# Reading a nanobody interface with an acyl-CoA hydrolase

The target is a bacterial acyl-CoA hydrolase, or possibly one domain of it. The site combines a largely nonpolar helix face, the loop after it and a neighbouring beta strand.

Target sequence: MARPSDANIYGDVFGGWIMSHVDIAASLVAARRANGRVVTVAVNSFVFKQPVFVGDLLSFYADVVRTGRTSMTIDVEVFAQRMHAPNNVVRVTEASLTFVATGDDRRPRPIPPL

Starting nanobody (VHH) sequence: QVQLVESGGGLVQPGGSLRLSCAASGFTFSDSWMTWVRQAPGKGPEWIAVIVNDLVIIRTDSTKGRFTISRDNAKNTLYLQMTSLKPEDTALYYCAKDKDNTFFNGYDYRGPGTQVTVSS

In silico complex, binder last:
């Protein structure tokens, strides 16, 4: 029997939910930089700073911090605004991910110039 | 017909705050990916923040912790809260959406924009 464990910082349903949303946020930023298709090739780091609670409003601060010929590194910070204390905004996650721009043939392609 | 109309811009001193609004009509607002973009004179468009359902993505580099995107689906309105404004933030700010909820081209539909001028 597989059950969701209680929410905590050790990778239950909330941990996996945050990781998937960080990947989505980073991939959108990477795809816009690449003007097209990207694929995640590495999660360089992923640090849970504080728990995320039901009702938290999450904001994902993302930027391209390094660009290679076909690759991009995206740093992500995640902030939670607590539902019952809206001025209480805390950093809950820090992450770094690497993406590769791909073509229609799914092979790496050069990232367009700015 | 998609319509986006921005408001809330103006002249503000450095360190000031503004809240921009984008009134939307002609599409299902709550399902749409919405983006704030700015364009300074002589420069290309710069995306600032995008909202995808409950996922808010904010560009970190030039706005670092100063800008927040939100929306009110009951009012079909998108917001950009700006604080600690700097002269570098002077630009035409507009909201945008893609034709098909994507982020690649970001600007299939846009409003006329609202001018933000940060100057002493």
């Amino acid at each position: 029997m597989a059950r969701p464990s209680d929410a905590n910082i050790y990778g239950d349903v909330f941990g996996g939910w945050i990781m998937s949303h960080v990947d989505i946020a980073a991939s959108l930023v990477a795809a816009r930089r690449a003007n097209g298709r990207v694929v995640t090739v590495a999660v360089n780091s992923f640090v849970f700073k504080q728990p995320v609670f039901v009702g938290d409003l999450l904001s994902f601060y993302a930027d391209v911090v390094r660009t290679g010929r076909t690759s991009m590194t995206i740093d992500v910070e995640v902030f939670a605004q607590r539902m019952h204390a809206p001025n209480n905004v805390v950093r809950v996650t820090e992450a770094s991910l690497t993406f590769v721009a791909t073509g229609d043939d799914r092979r790496p392609r050069p990232i367009p110039p700015l | 017909q998609v319509q986006l109309v921005e408001s809330g811009g103006g002249l503000v001193q450095p360190g000031g705050s503004l809240r921009l609004s984008c009134a939307a009509s002609g599409f299902t607002f709550s399902d749409s990916w919405m983006t704030w973009v700015r364009q300074a004179p002589g420069k290309g468009p710069e995306w600032i923040a995008v909202i995808v359902n409950d996922l808010v993505i904010i560009r970190t580099d030039s706005t670092k912790g100063r800008f927040t995107i939100s929306r009110d689906n009951a009012k079909n309105t998108l917001y950009l809260q700006m604080t600690s404004l700097k002269p570098e933030d002077t630009a035409l700010y507009y909201c945008a959406k893609d034709k098909d909820n994507t982020f690649f081209n970001g600007y299939d539909y846009r409003g006329p924009g609202t001018q933000v001028t940060v100057s002493s």

All structures and binding outcomes here are predicted by computation rather than measured. Numbering runs sequentially along each chain, without an antibody scheme.

At the start, the binder's CDR2 loop pairs with the target's strand, while CDR3 lies near the end of the helix. Each candidate adds mutations to the working design, the best so far, and is compared with it.

## 1. L55V + V56S + I57F

Is binding to the target enhanced by L55V + V56S + I57F?

Result: No, predicted binding is diminished.

In the starting binder, Leu55 rests against the target's Ile24, Ala25 and Phe60, Val56 pairs with the Phe60 backbone, and Ile57 meets Ala25 and Leu28. The candidate cannot be placed reliably, perhaps because shortening two side chains and enlarging their neighbour spoils a close fit.

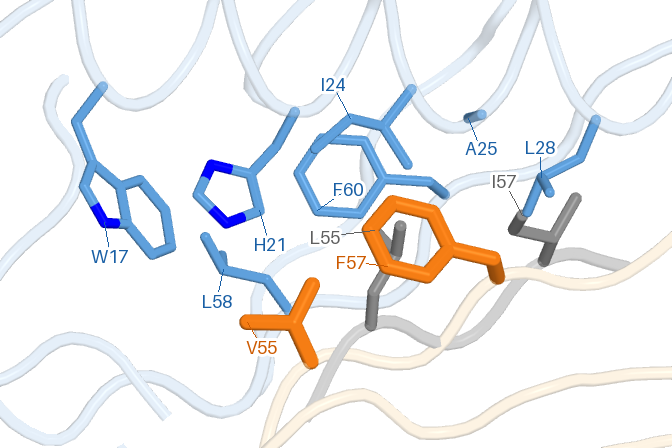
I57F and L55V, with old side chains gray and new ones orange, beside target residues in blue, including Ile24, Ala25, Leu28 and Phe60. Here and below, any dashes link polar atoms that lie close in one sampled model; the description keeps to bonds found in a majority of the models.

## 2. R59G + F104W + G106F

Is the effect of R59G + F104W + G106F on affinity enhancing, neutral or detrimental?

Result: Detrimental, as modelled.

The binder's Phe104 lies against target Ala31 and Gly36, whereas its Arg59 and Gly106 only graze the target. No dependable complex emerges. Added bulk could crowd CDR3, or the flexible glycine could loosen CDR2.

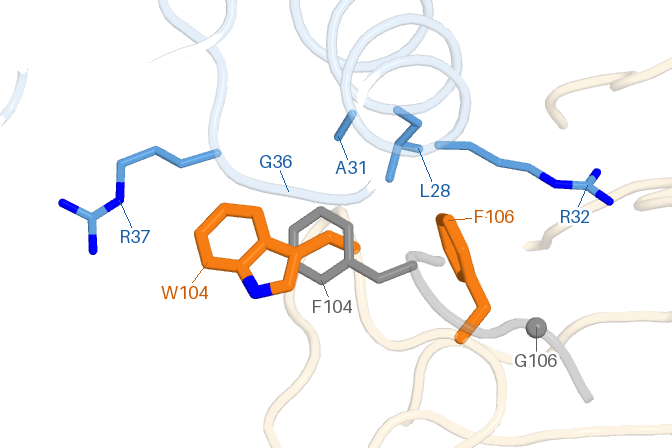
F104W and G106F near target Ala31, Arg32 and Gly36.

## 3. V56Y + F104S

Does V56Y + F104S cost us anything in binding?

Result: Probably; the prediction leans toward weaker binding.

Tyrosine replaces a compact, strand-friendly valine beside target Ser59, and serine removes the ring covering target Ala31 and Gly36. With the pose uncertain, neither mutation can be singled out.

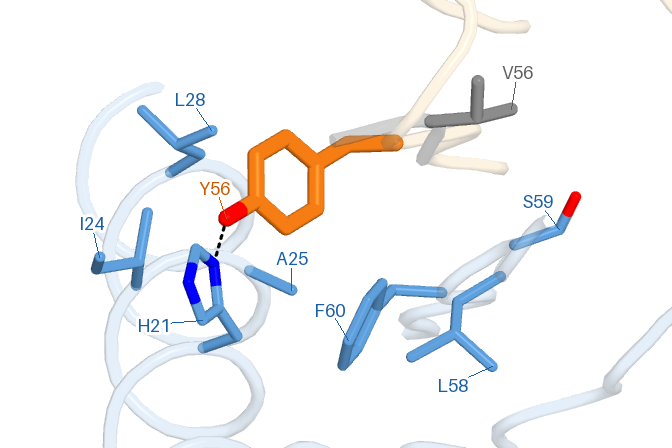
V56Y near target Leu58, Ser59 and Phe60.

## 4. D54R + I58A + F103Y

True or false: D54R + I58A + F103Y binds less tightly than the working design?

Result: True, it is predicted to bind less tightly.

The binder's Ile58 pairs with the backbone of target Phe60 and Ala62 and leans on Tyr61. Alanine could keep the pairing but offers little side-chain surface. The other mutations reverse a peripheral charge and add a hydroxyl near target Leu28 and Arg32. No convincing pose results, and the starting design stays.

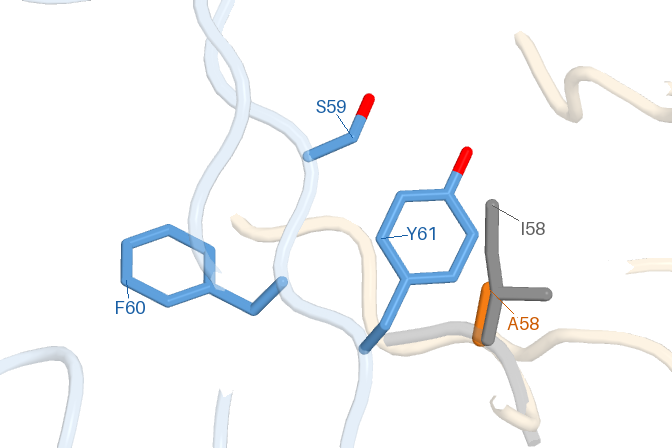
I58A beside target Ser59, Phe60 and Tyr61.

## 5. I58W + F104A

If I58W + F104A went into the binder, would the complex be more or less stable?

Result: Far more stable in the prediction.

Binder Trp58 keeps the backbone hydrogen bonds to target Phe60 and Ala62 and offers Tyr61 a broad aromatic surface. Binder Ala104 still touches target Ala31 but gives up Gly36, while binder Val52 takes over from Ile57 against target Leu28. Better strand packing, less crowding in CDR3 or both could explain the gain. Both mutations enter the working design.

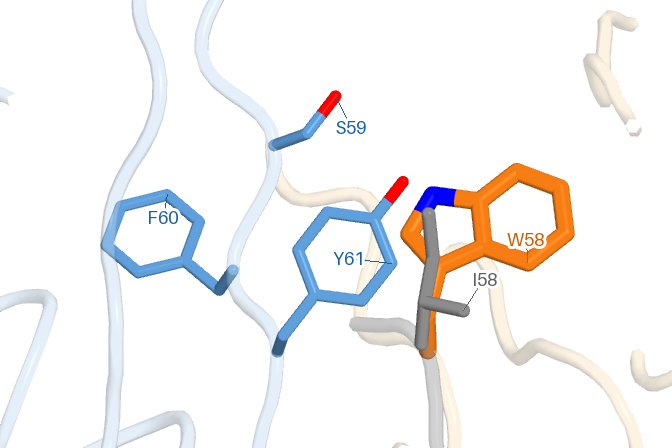
I58W beside target Ser59, Phe60 and Tyr61.

## 6. V52G + L55Y + F103L

Can you tell whether V52G + L55Y + F103L compromises binding?

Result: Yes, predicted binding is severely compromised.

The binder's Val52 and Phe103 both cover target Leu28, and its Leu55 sits against target His21 and Phe60. The candidate finds no trustworthy placement, plausibly because it strips cover from Leu28 while pushing a larger ring between helix and strand.

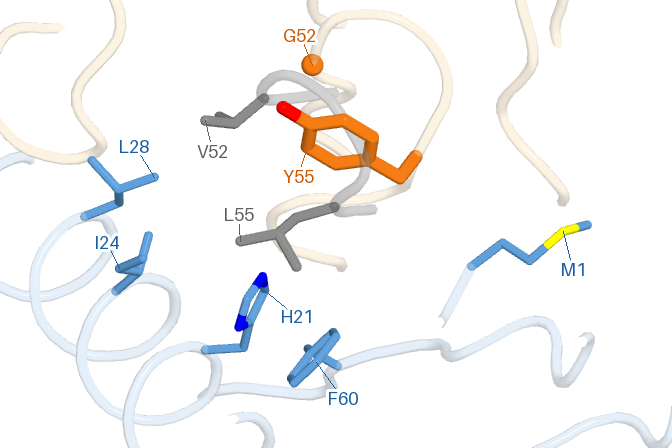
L55Y and V52G laid onto the earlier pose, with target His21, Leu28 and Phe60.

## 7. L55R + F103R

Does L55R + F103R enhance binding to the target?

Result: No, computed binding is greatly diminished.

Two hydrophobic side chains, one against target Phe60 and one against Leu28, become charged. The new arrangement is unresolved, but burying charge is costly, and binder Arg103 might also repel target Arg32.

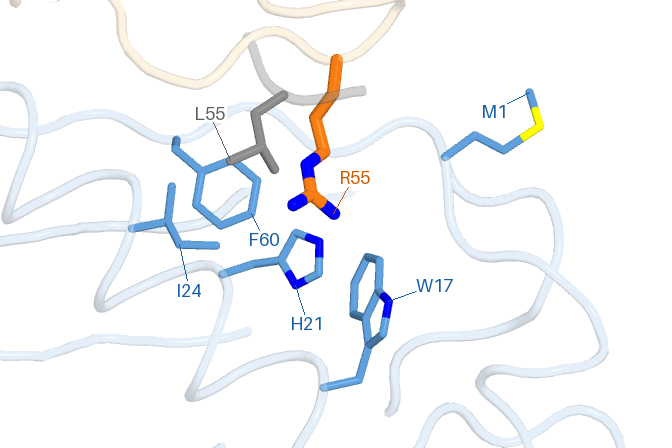
L55R laid onto the earlier pose, with target His21, Ile24 and Phe60.

## 8. L55I + V56I + Y107F

How would you classify L55I + V56I + Y107F: enhancing, neutral or detrimental?

Result: Neutral for predicted affinity.

Binder Ile55 keeps leucine's contacts with target His21 and Phe60, and Ile56 extends the backbone pairing to target Leu58. Binder Phe107 still lies against target Arg32 but lacks tyrosine's hydrogen bond. Gains and losses from these conservative mutations appear to balance, and none is carried forward.

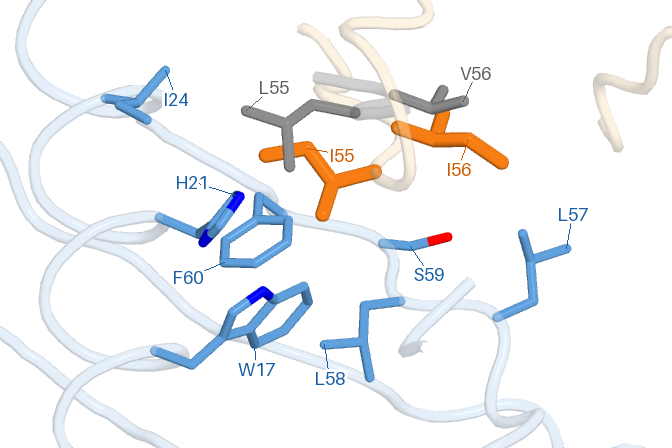
L55I and V56I near target His21, Leu57, Leu58 and Phe60.

## 9. I57T + W58L + N105Y

Does I57T + W58L + N105Y cost any binding?

Result: Yes, much of the predicted binding is lost.

Threonine brings a hydroxyl to a nonpolar contact with target Ala25, and leucine removes the ring beside target Tyr61. Binder Asn105 only brushes the target, so the CDR2 mutations are the likelier cause, though there is no reliable pose to confirm it.

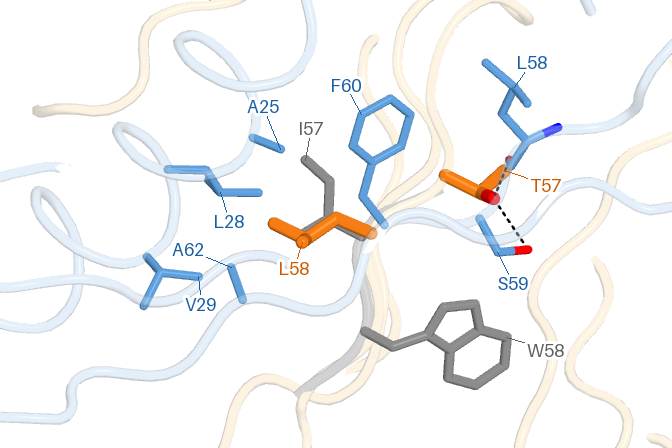
W58L and I57T near target Ala25, Leu28, Ser59 and Phe60.

## 10. W58I + A104Y

True or false: W58I + A104Y loosens binding relative to the working design?

Result: True, modelled binding is looser.

Binder Ile58 retains the strand pairing and Tyr104 reaches target Gly36, much as in the starting design. Target Leu28 loses the binder's Trp33 and Val52 but gains its Val50. Since the backbone bonds survive, the difference seems to lie in side-chain fit.

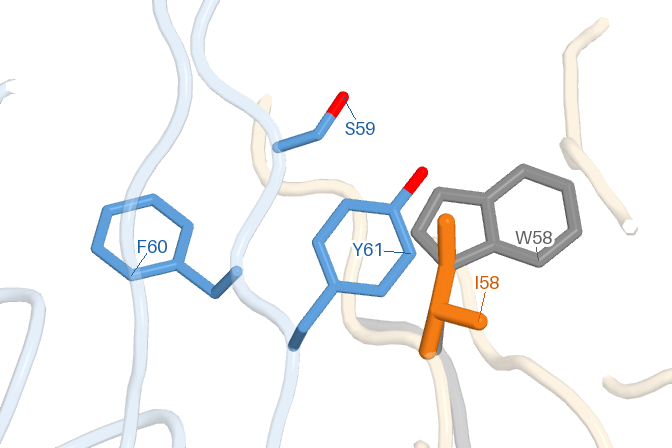
W58I beside target Ser59, Phe60 and Tyr61.

## 11. L55T + Y107E

Would L55T + Y107E make the complex more or less stable?

Result: Much less stable, as computed.

Threonine is smaller and more polar than the leucine against target His21 and Phe60. Glutamate could attract target Arg32, but it sacrifices the ring resting there. Without a credible pose, the two effects cannot be separated.

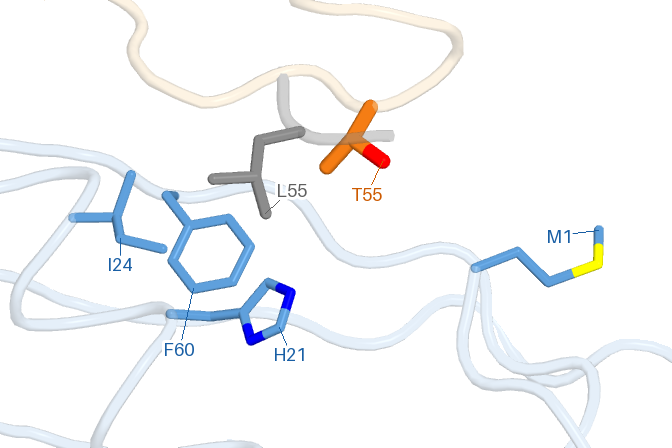
L55T laid onto the earlier pose, with target His21, Ile24 and Phe60.

## 12. D54Q + A104P

Does D54Q + A104P compromise binding?

Result: Yes, heavily, according to the prediction.

In the working design, Asp54 forms a salt bridge with target Arg3, which neutral glutamine cannot reproduce. Proline removes a backbone NH and restricts CDR3 where it meets target Ala31. Either could explain why the candidate finds no settled position.

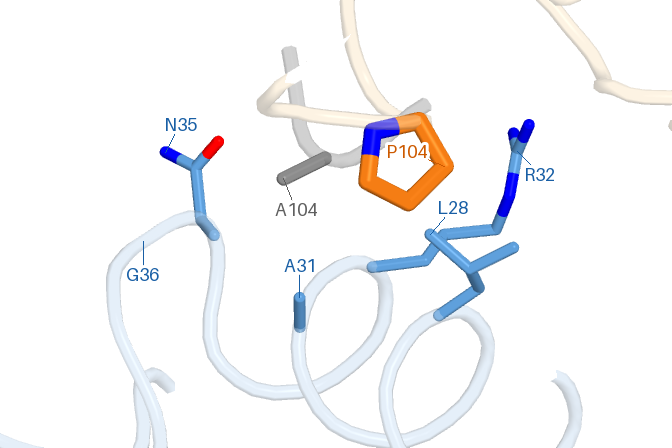
A104P near target Ala31, Arg32, Asn35 and Gly36.

## 13. I57L + W58Y

Is binding enhanced by I57L + W58Y?

Result: Yes, predicted binding is enhanced.

Where binder Ile57 meets target Ala25, Leu57 reaches Leu28, Val29, Phe60, Tyr61 and Ala62. Moving the branch one carbon outward seems to let it fit between helix and strand. Binder Tyr58 covers target Ser59 and Tyr61 and keeps the backbone bond to Phe60, though not to Ala62. The mutations share the credit and both join the working design.

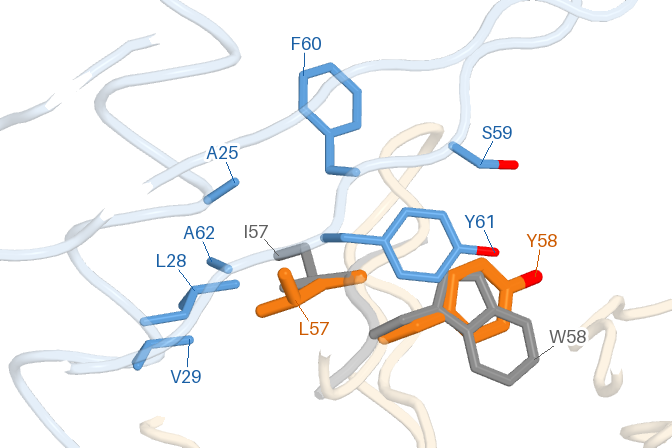
I57L and W58Y near target Leu28, Val29, Phe60 and Tyr61.

## 14. W33P + V56I + Y58N

Is W33P + V56I + Y58N enhancing, neutral or detrimental for affinity?

Result: Detrimental in the model.

Binder Pro33 loses tryptophan's contact with target Leu28. Ile56 and Asn58 both keep their backbone bonds to target Phe60, but neither rests on Ser59. Thinner packing around the paired strand may account for the decline.

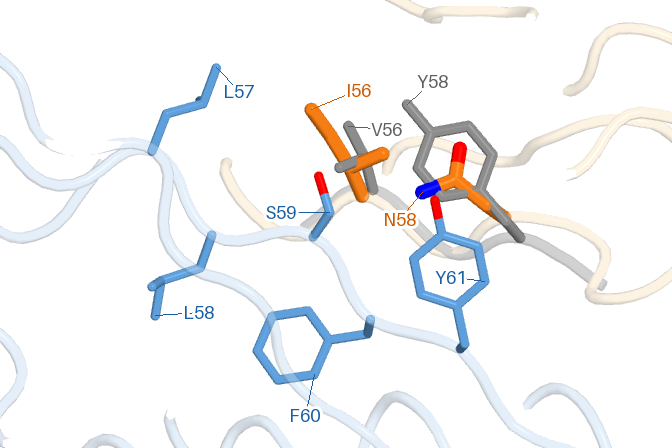
Y58N and V56I near target Ser59, Phe60 and Tyr61.

## 15. Y58F + F103V

Is there a binding cost to Y58F + F103V?

Result: Yes, a large loss is predicted.

Binder Phe58 reproduces tyrosine's contacts. Val103 still touches target Leu28 but loses both the packing and the backbone hydrogen bond with Arg32, and binder Asn105 lets go of that arginine too. The contacts point to F103V, although it is not tested alone.

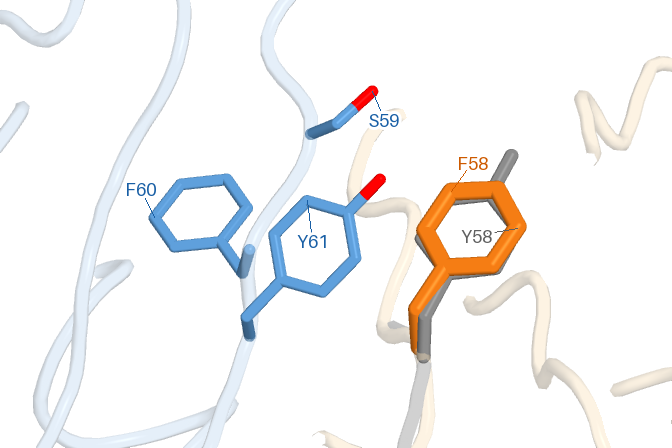
Y58F beside target Ser59, Phe60 and Tyr61.

## 16. W33M + D54T + Y58I

True or false: W33M + D54T + Y58I binds less tightly than the working design?

Result: True, it is expected to bind far less tightly.

Binder Met33 leaves target Leu28, and Thr54 loses the salt bridge to target Arg3. Binder Ile58 now touches Ala25 on the target's helix instead of pairing with the strand. Isoleucine pairs normally here in earlier designs, so the shift probably reflects the combination.

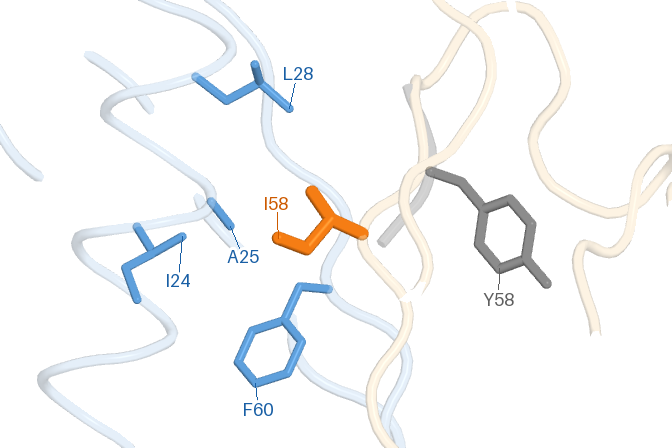
Y58I, with the old binder laid onto the new pose, near target Ile24, Ala25, Leu28 and Phe60.

## 17. Y58L + A104Y + N105Y

With Y58L + A104Y + N105Y, is the complex more or less stable?

Result: About equally stable, by prediction.

Binder Leu58 holds on to target Phe60 and Tyr61 but not Ser59. Tyr104 spreads across target Ala31, Arg32, Asn35 and Gly36, while Tyr105 merely skims Asn35. The broader contact at 104 may offset losses elsewhere, and it shows that a large residue can fit there. The working design is unchanged.

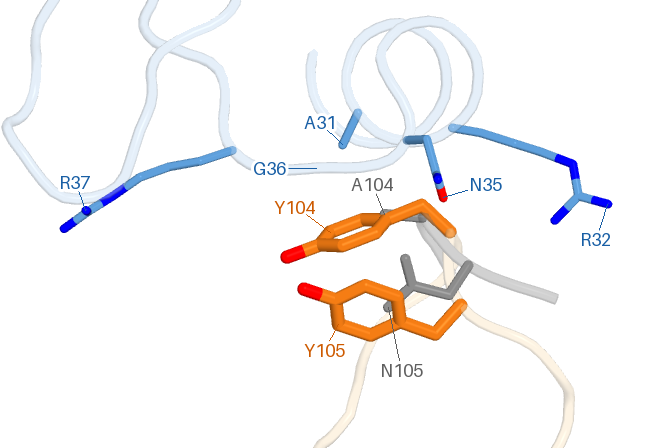
A104Y and N105Y near target Ala31, Arg32, Asn35 and Gly36.

## 18. Y58I + A104Y + Y107P

Would you say Y58I + A104Y + Y107P compromises binding?

Result: Yes, modelled binding falls sharply.

No reliable pose emerges. Since Tyr104 is tolerated in the previous candidate, suspicion falls on losing the ring beside target Tyr61, or on proline, which removes the tyrosine next to target Arg32 and may distort CDR3.

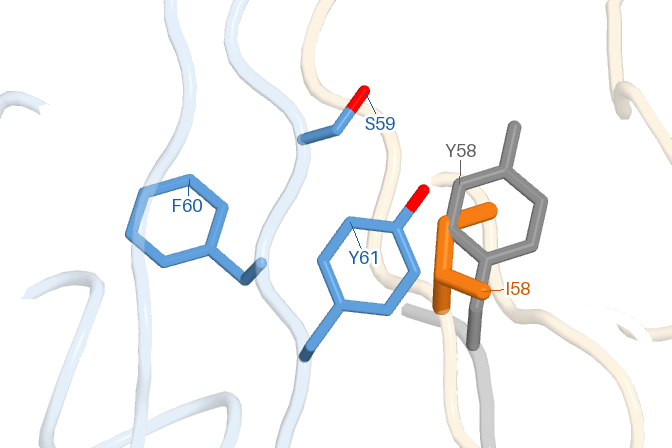
Y58I beside target Ser59, Phe60 and Tyr61.

## 19. W33N + N105Q + Y107D

Is binding to the target enhanced by W33N + N105Q + Y107D?

Result: Yes, computed binding is enhanced.

Binder Asp107 replaces tyrosine's contact with target Arg32 by a salt bridge. Gln105 trades a backbone bond to Arg32 for a hydrogen bond to the backbone of target Asn35. Binder Asn33 makes no lasting contact, but Val52 returns to target Leu28. The new polar pairings plausibly outweigh the lost ring, and all three mutations are kept.

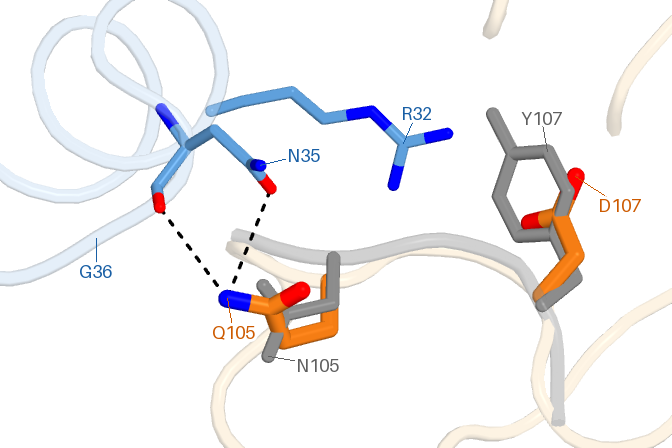
N105Q and Y107D near target Arg32, Asn35 and Gly36.

## What the predictions favor

Candidate 19 is the best overall, with far better predicted binding than the start, from which it differs by W33N + I57L + I58Y + F104A + N105Q + Y107D.

Final sequence: QVQLVESGGGLVQPGGSLRLSCAASGFTFSDSNMTWVRQAPGKGPEWIAVIVNDLVLYRTDSTKGRFTISRDNAKNTLYLQMTSLKPEDTALYYCAKDKDNTFAQGDDYRGPGTQVTVSS

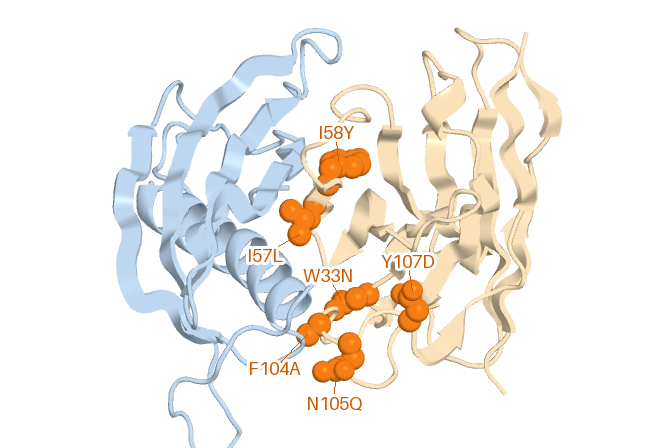
The final complex, with the target pale blue, the binder pale orange and side chains that differ from the start as orange spheres.

The predictions favor a binder whose positions 56, 58 and 60 pair with the backbone of target Phe60 and Ala62, supported by side-chain packing. Between helix and strand, they favor leucine or isoleucine at binder position 55 and leucine at 57. Tryptophan and tyrosine at 58 both feature in improved designs, though leucine can be tolerated. From the framework, Trp47 covers target Val29 and Arg32, and Lys64 forms a salt bridge with target Glu77.

In CDR3, they favor Phe103 against target Leu28 and Arg32, with Gln105 and Asp107 as polar partners for Asn35 and Arg32. Position 104 accepts alanine or, in some settings, tyrosine.

The mutations to avoid are polar or charged residues at binder position 55, replacements of Phe103 or Asp54, and prolines in the binding loops. Every candidate carrying one is predicted to bind worse, though always alongside other mutations, so these cautions remain inferences.